Antibody substitutions against a Pseudovibrio DUF7683 protein

A lone tryptophan, in a loop rich in acidic residues, marks the site considered here on a DUF7683 domain-containing protein from an unclassified Pseudovibrio. The binder is an antibody Fv. All structures and binding outcomes here are predicted rather than measured.

Target: MPRLIRYFDKATEEERGSLFLINPDLKELQTIFAEPETQPMYDCWPIDSEKARLLRKFVSEDFVFDFSRHEYFLEYDTD

Starting design: VH: EVQLVQSGAEVKKPGASVKVSCKASGYTFTTYLMYWVRQAPGQGLEWIGEIYPKVLITNFNEKFKSRATLTVDTSTSTAYLELSSLRSEDTAVYYCARIRPRGYWGQGTLVTVSS VL: DIQMTQSPSSLSASVGDRVTITCKASQNVYSRLAWFQQKPGKAPKGLIYSASYLASGVPSRFSGSGSGTDFTLTISSLQPEDFATYYCQQQLWGTSTFGQGTKVEIK

Here is the predicted structure of the unmutated complex.
């Protein structure tokens, strides 16, 4: 059940990295992204600063969002 | 860079089938949904269906559900649309698209159905 | 079936004008709404995702707003390269529908 955040350089569009979420819960993710219970969230979902705050509990404490440089997306299993 | 490269134009007779391919590169093919869309001459865009390669789930516009088949070959990162029982009104440009996180569209495949 | 109705069907505008195009869904599509630009003979190009997220590489004069059933694409100062046809697309799980398109023409 890996869900992850993947991020890209805003200017070059190159993938810069990813991190797996810690104990993600689909119902909580649906609430954060304002999605219905019928949405399995298999594609990718843009993360703005508000969503980053709401996702904080699923993200390592030492990970720092930098929206000036990166675009962030919630994704489903990319292995 | 992300690219979607489609197979070449097709000319078909009514009642035949067509299979359009869409080869993806520049991203992890299985992660993202692939849409199939068509556009008849002088008309707007019409959604045919979608496939999630990772889980092999397909969803279709009801109009096409009985005639359309969506498949993937993950070893070649290629998606396929097969449309059967062709009619003249199926004449259109057929597109594959990865809509998210960014909209990448194939170049289109013209399918002409004429007797 | 979810119907997506764009307004207007066409408009004439001058370079520098503010242009707004609306898209109305026949039922709640949440924020699952994208906008595309298409020029003659070309594949569509993505502009806006999830109602309001600007795609990378798209000029900041484009913006999107709305949720639920009513959505708007705005071009704050129309440029010569913006004359095109624009489509909205709802992207709920299991279904998708395009609007009928809005042609933006030079005045």
């Amino acid at each position: 059940m890996p869900r992850l955040i993947r991020y890209f350089d805003k200017a070059t569009e190159e993938e810069r990295g990813s991190l797996f979420l810690i104990n993600p819960d689909l119902k909580e993710l649906q609430t954060i992204f304002a999605e219905p219970e019928t949405q399995p969230m298999y594609d990718c979902w843009p993360i703005d600063s508000e969503k980053a705050r709401l996702l904080r509990k699923f993200v390592s404490e030492d990970f720092v969002f930098d929206f000036s440089r990166h675009e962030y997306f919630l994704e489903y299993d990319t292995d | 860079e992300v690219q979607l490269v489609q197979s070449g134009a097709e000319v078909k007779k009514p009642g035949a089938s067509v299979k359009v391919s869409c080869k993806a590169s520049g991203y992890t093919f299985t992660t993202y949904l692939m849409y199939w869309v068509r556009q008849a001459p002088g008309q707007g865009l019409e959604w045919i269906g979608e496939i999630y390669p990772k889980v092999l789930i397909t969803n279709f516009n009801e109009k096409f559900k009985s005639r359309a088949t969506l498949t993937v070959d993950t070893s070649t990162s290629t998606a396929y649309l097969e449309l059967s029982s062709l009619r003249s009104e199926d004449t259109a440009v057929y597109y594959c698209a990865r809509i998210r996180p960014r909209g990448y569209w194939g170049q289109g495949t013209l399918v002409t159905v004429s007797s | 079936d979810i119907q997506m109705t764009q307004s207007p069907s066409s408009l004439s505008a001058s370079v520098g004008d503010r242009v707004t195009i609306t898209c109305k869904a026949s039922q709640n599509v949440y924020s699952r709404l994208a906008w595309f630009q298409q020029k003659p003979g070309k594949a569509p190009k993505g502009l806006i995702y999830s109602a309001s997220y600007l795609a990378s590489g798209v000029p900041s004069r484009f913006s999107g707003s709305g949720s639920g059933t009513d959505f708007t694409l705005t071009i704050s100062s129309l440029q010569p390269e913006d004359f095109a046809t624009y489509y909205c697309q709802q992207q709920l799980w299991g279904t998708s529908t395009f609007g009928q398109g809005t042609k933006v023409e030079i005045k």

H: and L: mark the binder's heavy and light chains, and unprefixed residues are the target's. Numbering is sequential along each chain. Each trial modifies the incumbent, the best design so far, and its substitutions carry forward only if it becomes the incumbent.

Problem 1. Is there any binding benefit from L:p.Arg32Tyr + L:p.Ser56Gly?

Solution. None; it is a predicted liability. In the incumbent, L:Arg32 rests against Glu35 and Trp45, while L:Ser56 hydrogen-bonds to Glu13 and the Lys10 backbone. Losing these contacts may matter, but the variant yields no reliable structure to check.

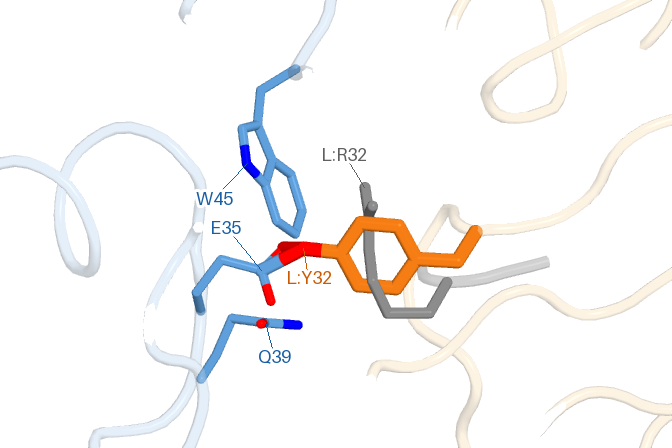
L:p.Arg32Tyr near Glu35 and Trp45, with the old side chain gray, the new orange and target residues blue. Only one of the repeated predictions is pictured each time, with dashes for its possible hydrogen bonds; the description keeps to bonds found in a majority of the models.

Problem 2. Does H:p.Tyr32Trp + H:p.Tyr104Leu weaken the interaction?

Solution. Yes, the predicted interaction weakens. H:Tyr32 in CDR-H1 hydrogen-bonds to Glu75, whereas H:Tyr104 only grazes Eu13's side of the site. Bulkier tryptophan may not reproduce that bond, though the variant's placement is uncertain.

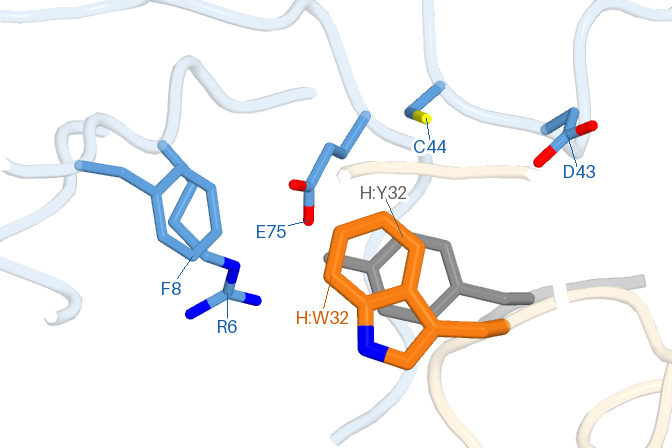
H:p.Tyr32Trp near Cys44 and Glu75.

Problem 3. Does H:p.Thr31Trp + H:p.Arg102Asn improve or worsen binding?

Solution. It worsens predicted binding. H:Thr31 makes only glancing contacts, but H:Arg102 in CDR-H3 forms a salt bridge with Glu13, which neutral asparagine cannot do. Without a dependable structure, the cause stays open.

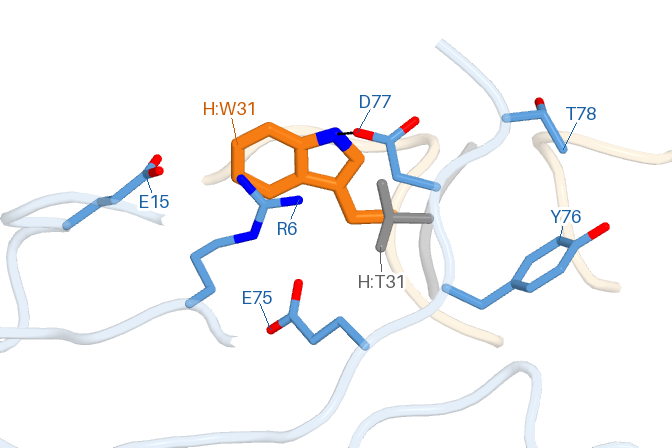
H:p.Thr31Trp near Glu75, Tyr76 and Asp77.

Problem 4. Tag H:p.Pro101Phe + H:p.Arg102Met as better, worse or tie.

Solution. A predicted tie. H:Phe101 keeps proline's Cys44 contact and trades Phe73 for Trp45 and Pro46. H:Met102 gives up the Glu13 salt bridge and lies against Phe8 and Phe73. New hydrophobic packing may offset lost polar bonds.

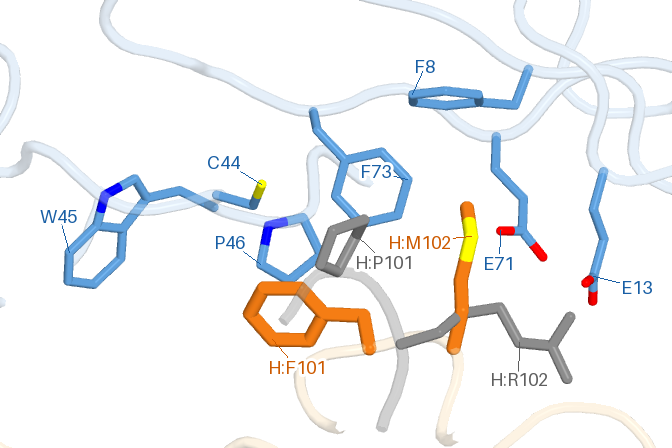
H:p.Pro101Phe + H:p.Arg102Met near Phe8, Trp45 and Phe73.

Problem 5. Does L:p.Tyr30Lys + L:p.Ser50His bring any binding benefit?

Solution. None; it is a computed liability. Beforehand, L:Tyr30 meets Pro36 and L:Ser50 meets Pro46. Prolines offer lysine no complementary charge, but the variant cannot be placed reliably enough to explain the result.

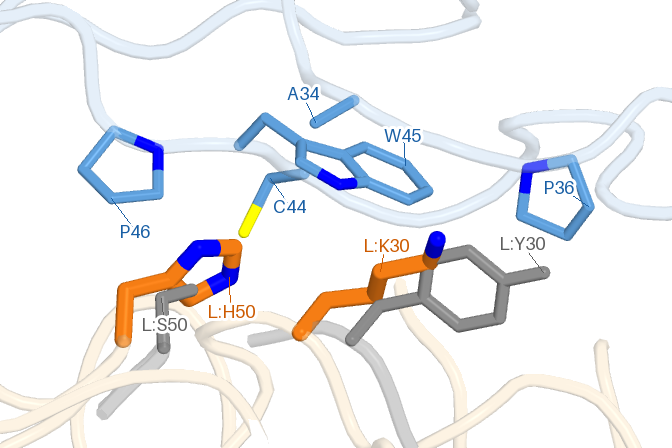
L:p.Tyr30Lys + L:p.Ser50His near Pro36 and Pro46.

Problem 6. Does H:p.Pro101Arg + L:p.Arg32Tyr weaken the interaction?

Solution. Yes, weaker binding is expected. H:Pro101 sits against Cys44 and Phe73, a nonpolar patch that may suit arginine poorly, and L:Arg32 loses its charge beside Glu35. The new contacts are uncertain.

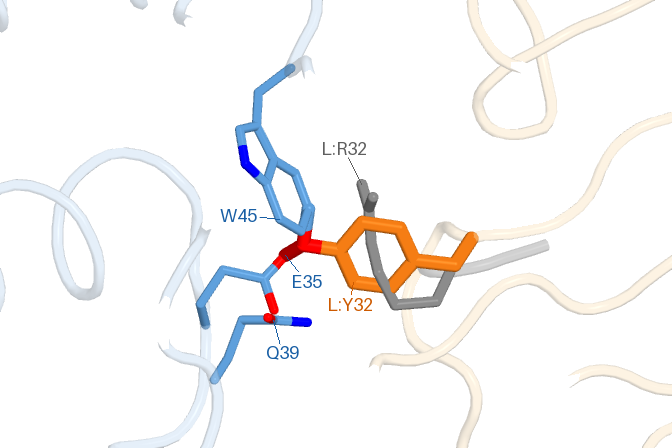
L:p.Arg32Tyr near Glu35, Gln39 and Trp45.

Problem 7. Does H:p.Leu33Phe + H:p.Ile57Val improve or worsen binding?

Solution. It improves predicted binding and becomes the incumbent. H:Phe33 keeps leucine's Asp43 contact and adds a hydrogen bond to it through its own backbone. Shorter H:Val57 largely withdraws from Tyr42. Nearby, H:Tyr32 and H:Tyr52 gain interactions with Asp43, suggesting a closer fit around that aspartate.

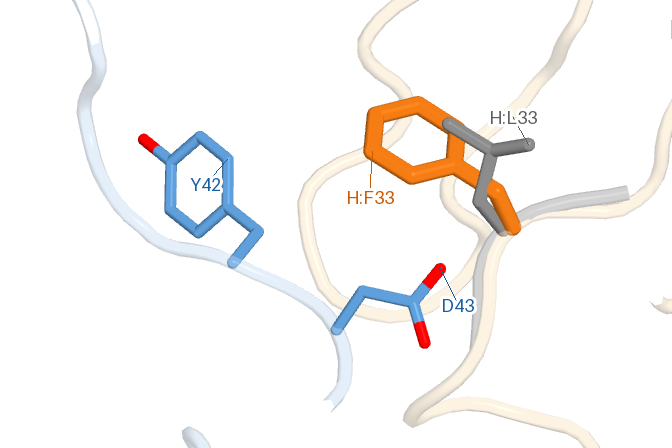
H:p.Leu33Phe near Tyr42 and Asp43.

Problem 8. Tag H:p.Thr31Tyr + H:p.Val57Ile as better, worse or tie.

Solution. A computed tie. H:Tyr31 reaches Arg6 instead of Asp77, and H:Ile57 regains Tyr42. However, hydrogen bonds from H:Tyr52 to the Asp43 backbone and from H:Lys54 to Thr78 disappear, perhaps cancelling any gain.

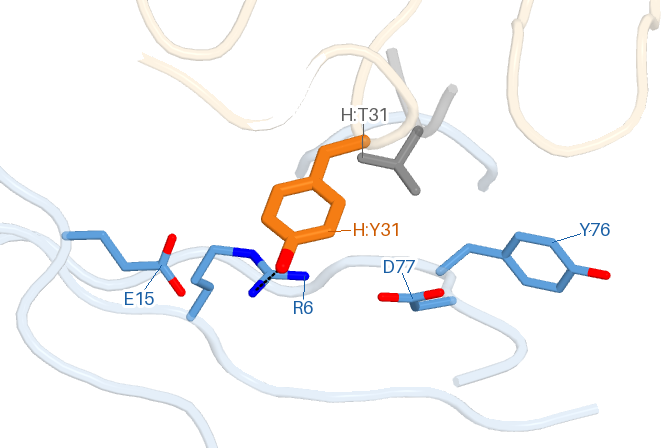
H:p.Thr31Tyr near Arg6 and Asp77.

Problem 9. Is there any binding benefit from H:p.Tyr52Phe + L:p.Ser50Phe?

Solution. Yes, a large predicted benefit, making this the incumbent. H:Phe52 in CDR-H2 sheds tyrosine's hydrogen bonds to the target backbone but stays against Tyr42, Asp43 and Tyr76. In CDR-L2, serine only brushes Pro46, whereas L:Phe50 covers Trp45 and Pro46. Burying these rings plausibly helps, although neither substitution is tested alone.

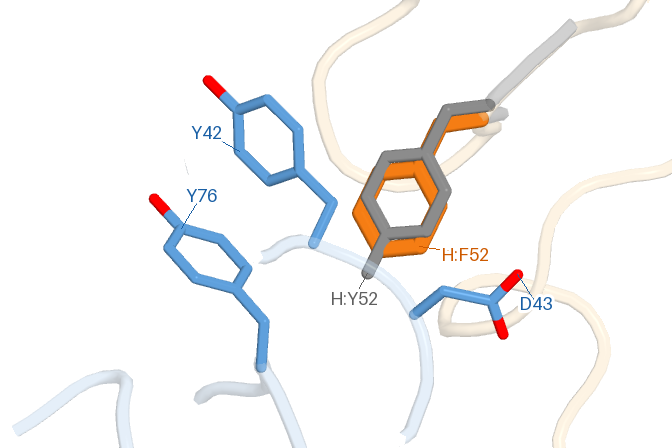
H:p.Tyr52Phe near Tyr42, Asp43 and Tyr76.

Problem 10. Does H:p.Phe52Tyr + H:p.Pro101Lys weaken the interaction?

Solution. Yes, the modelled interaction weakens. H:Tyr52 recovers its bonds to the Asp43 and Tyr76 backbones but loses Tyr76 packing. H:Lys101 keeps Phe73 and exchanges Cys44 for Phe8, putting a possibly costly charge among nonpolar rings.

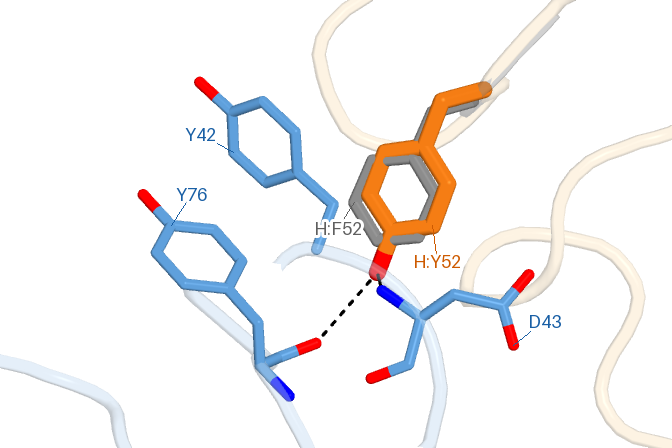
H:p.Phe52Tyr near Tyr42, Asp43 and Tyr76.

Problem 11. Does H:p.Arg100Asn + L:p.Leu92Glu improve or worsen binding?

Solution. It improves computed binding and becomes the incumbent. H:Asn100 hydrogen-bonds to Asp43, while L:Arg32 takes over the salt bridge, so both chains now engage that carboxylate. Where leucine has no stable contact, L:Glu92 touches Pro36, though close to the like-charged Glu35. The gains apparently outweigh any repulsion.

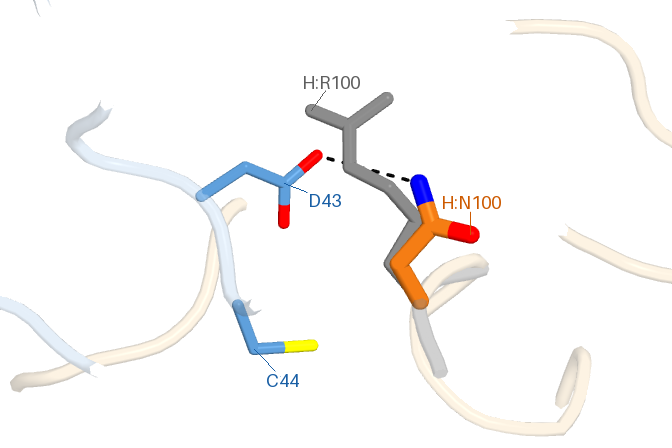
H:p.Arg100Asn near Asp43 and Cys44.

Problem 12. Tag H:p.Tyr35Phe + H:p.Tyr104Arg as better, worse or tie.

Solution. A tie is predicted. H:Tyr35 skims Asp43 and H:Tyr104 hydrogen-bonds to Glu13, while neither replacement holds a contact. Both interactions seem dispensable.

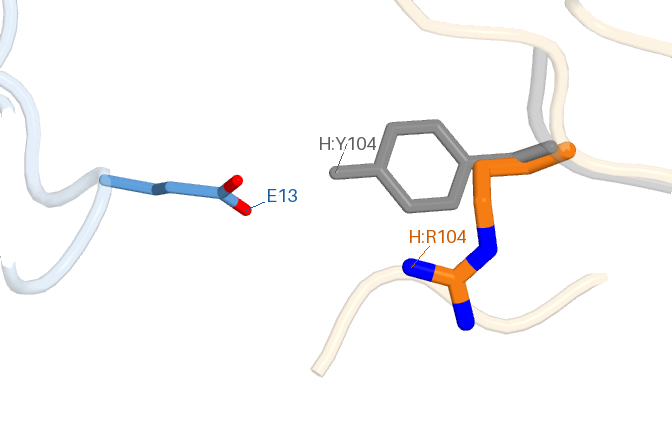
H:p.Tyr104Arg near Glu13.

Problem 13. Does H:p.Arg102Glu + L:p.Tyr30Arg bring any binding benefit?

Solution. None; it is a large predicted liability. H:Glu102 forfeits salt bridges with Glu13 and Glu71, which probably repel it, and H:Tyr32 loses Glu75. L:Arg30 trades Pro36 packing for a Glu35 salt bridge and an Ala34 backbone bond, apparently too little compensation.

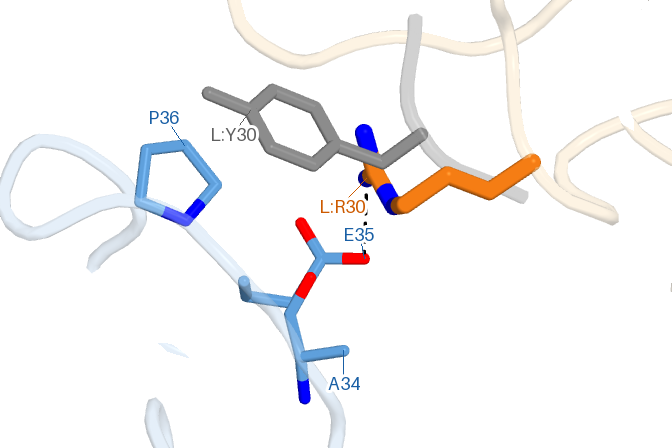
L:p.Tyr30Arg near Ala34, Glu35 and Pro36.

Problem 14. Does H:p.Tyr32Ile + H:p.Asn100Lys weaken the interaction?

Solution. Yes, predicted binding weakens greatly. H:Ile32 retains Cys44 but loses tyrosine's packing and hydrogen bond with Glu75. H:Lys100 replaces the Asp43 hydrogen bond with a salt bridge, while L:Arg32 loses its packing there. Added charge seemingly cannot make up for these losses.

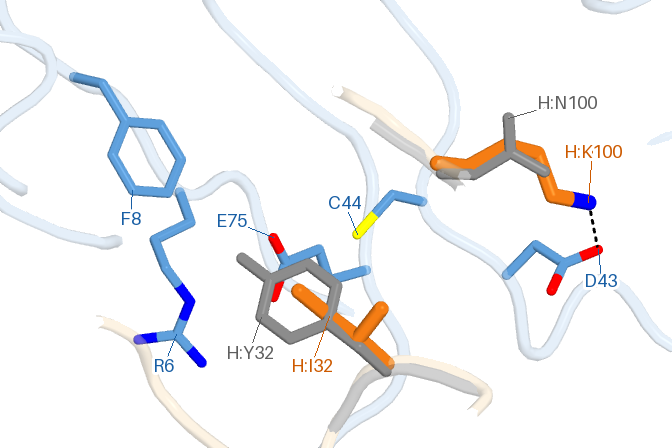
H:p.Tyr32Ile + H:p.Asn100Lys near Asp43, Cys44 and Glu75.

Problem 15. Does L:p.Arg32Gly + L:p.Tyr49Asp improve or worsen binding?

Solution. It sharply worsens predicted binding. Glycine removes the Asp43 salt bridge and contacts with Glu35 and Trp45. Framework residue L:Tyr49 lies against Pro46 and Phe73, whereas aspartate holds neither. Either loss could contribute.

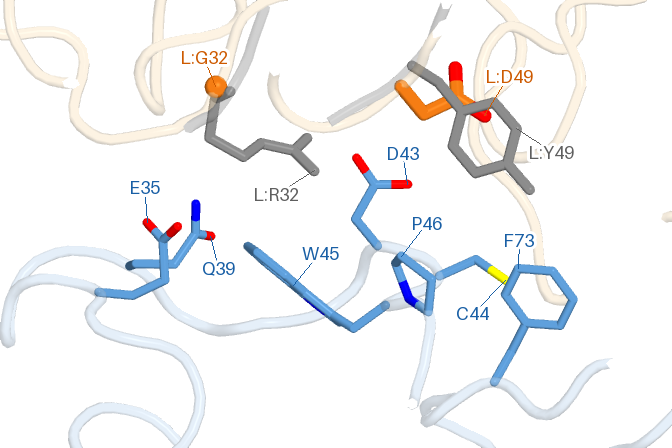
L:p.Arg32Gly + L:p.Tyr49Asp near Asp43, Trp45, Pro46 and Phe73.

Problem 16. Tag H:p.Thr31Tyr + L:p.Gln91His as better, worse or tie.

Solution. Better, by prediction, and it becomes the incumbent. H:Tyr31 leaves Asp77 for Arg6 and Glu15, hydrogen-bonding to the latter. L:His91 just reaches Asp43, where glutamine has no lasting contact, and H:Asn100 gains a bond to the Cys44 backbone. The same tyrosine features in the tie of trial 8, so its value may depend on context.

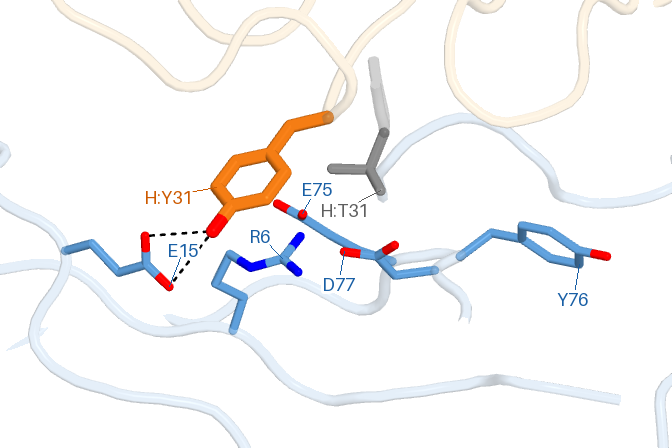
H:p.Thr31Tyr near Arg6 and Glu15.

Problem 17. Is there any binding benefit from L:p.Tyr30Leu + L:p.Arg32Tyr?

Solution. None; the computed penalty is large. L:Leu30 only skims Ala34, Glu35 and Pro36, which tyrosine covers. L:Tyr32 keeps Trp45 and hydrogen-bonds to Glu35, but loses arginine's Asp43 salt bridge and Cys44 backbone bond. Together these changes probably loosen the hold of CDR-L1.

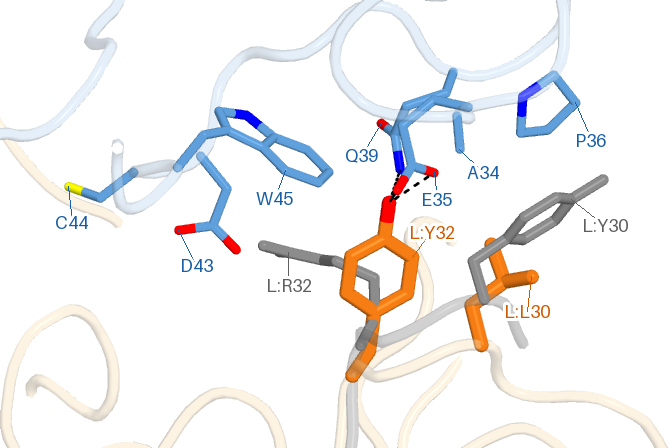
L:p.Tyr30Leu + L:p.Arg32Tyr near Glu35, Pro36, Asp43 and Trp45.

The best design comes from trial 16 and is predicted to bind far better than the start, with a confidently modelled interface.

Final design: VH: EVQLVQSGAEVKKPGASVKVSCKASGYTFTYYFMYWVRQAPGQGLEWIGEIFPKVLVTNFNEKFKSRATLTVDTSTSTAYLELSSLRSEDTAVYYCARINPRGYWGQGTLVTVSS VL: DIQMTQSPSSLSASVGDRVTITCKASQNVYSRLAWFQQKPGKAPKGLIYFASYLASGVPSRFSGSGSGTDFTLTISSLQPEDFATYYCQQHEWGTSTFGQGTKVEIK

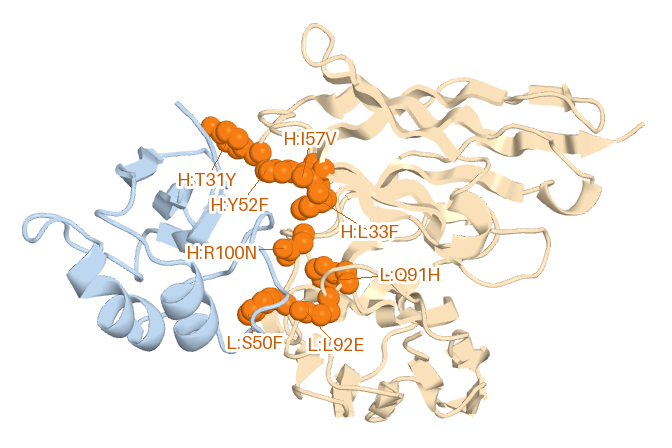
The whole final complex, with the target pale blue, the binder pale orange and side chains differing from the start as orange spheres.

The predictions favor a polar center surrounded by aromatic packing, although paired substitutions leave individual credit uncertain. At the center, Asp43 and the Cys44 backbone take a neutral hydrogen-bond donor, H:Asn100, and a positive partner, L:Arg32. Around them, H:Phe33, H:Phe52 and L:Trp93 enclose Tyr42, L:Phe50 covers Trp45 and Pro46, and L:Tyr30 covers Pro36. The outlying glutamates suit hydrogen-bonding tyrosines, H:Tyr31 for Glu15 and H:Tyr32 for Glu75, and positive H:Arg102 for Glu13 and Glu71, though a hydrophobic pair at H:101 and H:102 ties.

The predictions disfavor variants that replace L:Arg32, L:Tyr30 or H:Tyr32, put a positive charge at H:101 beside Phe73, or introduce an acid at H:102 or L:49.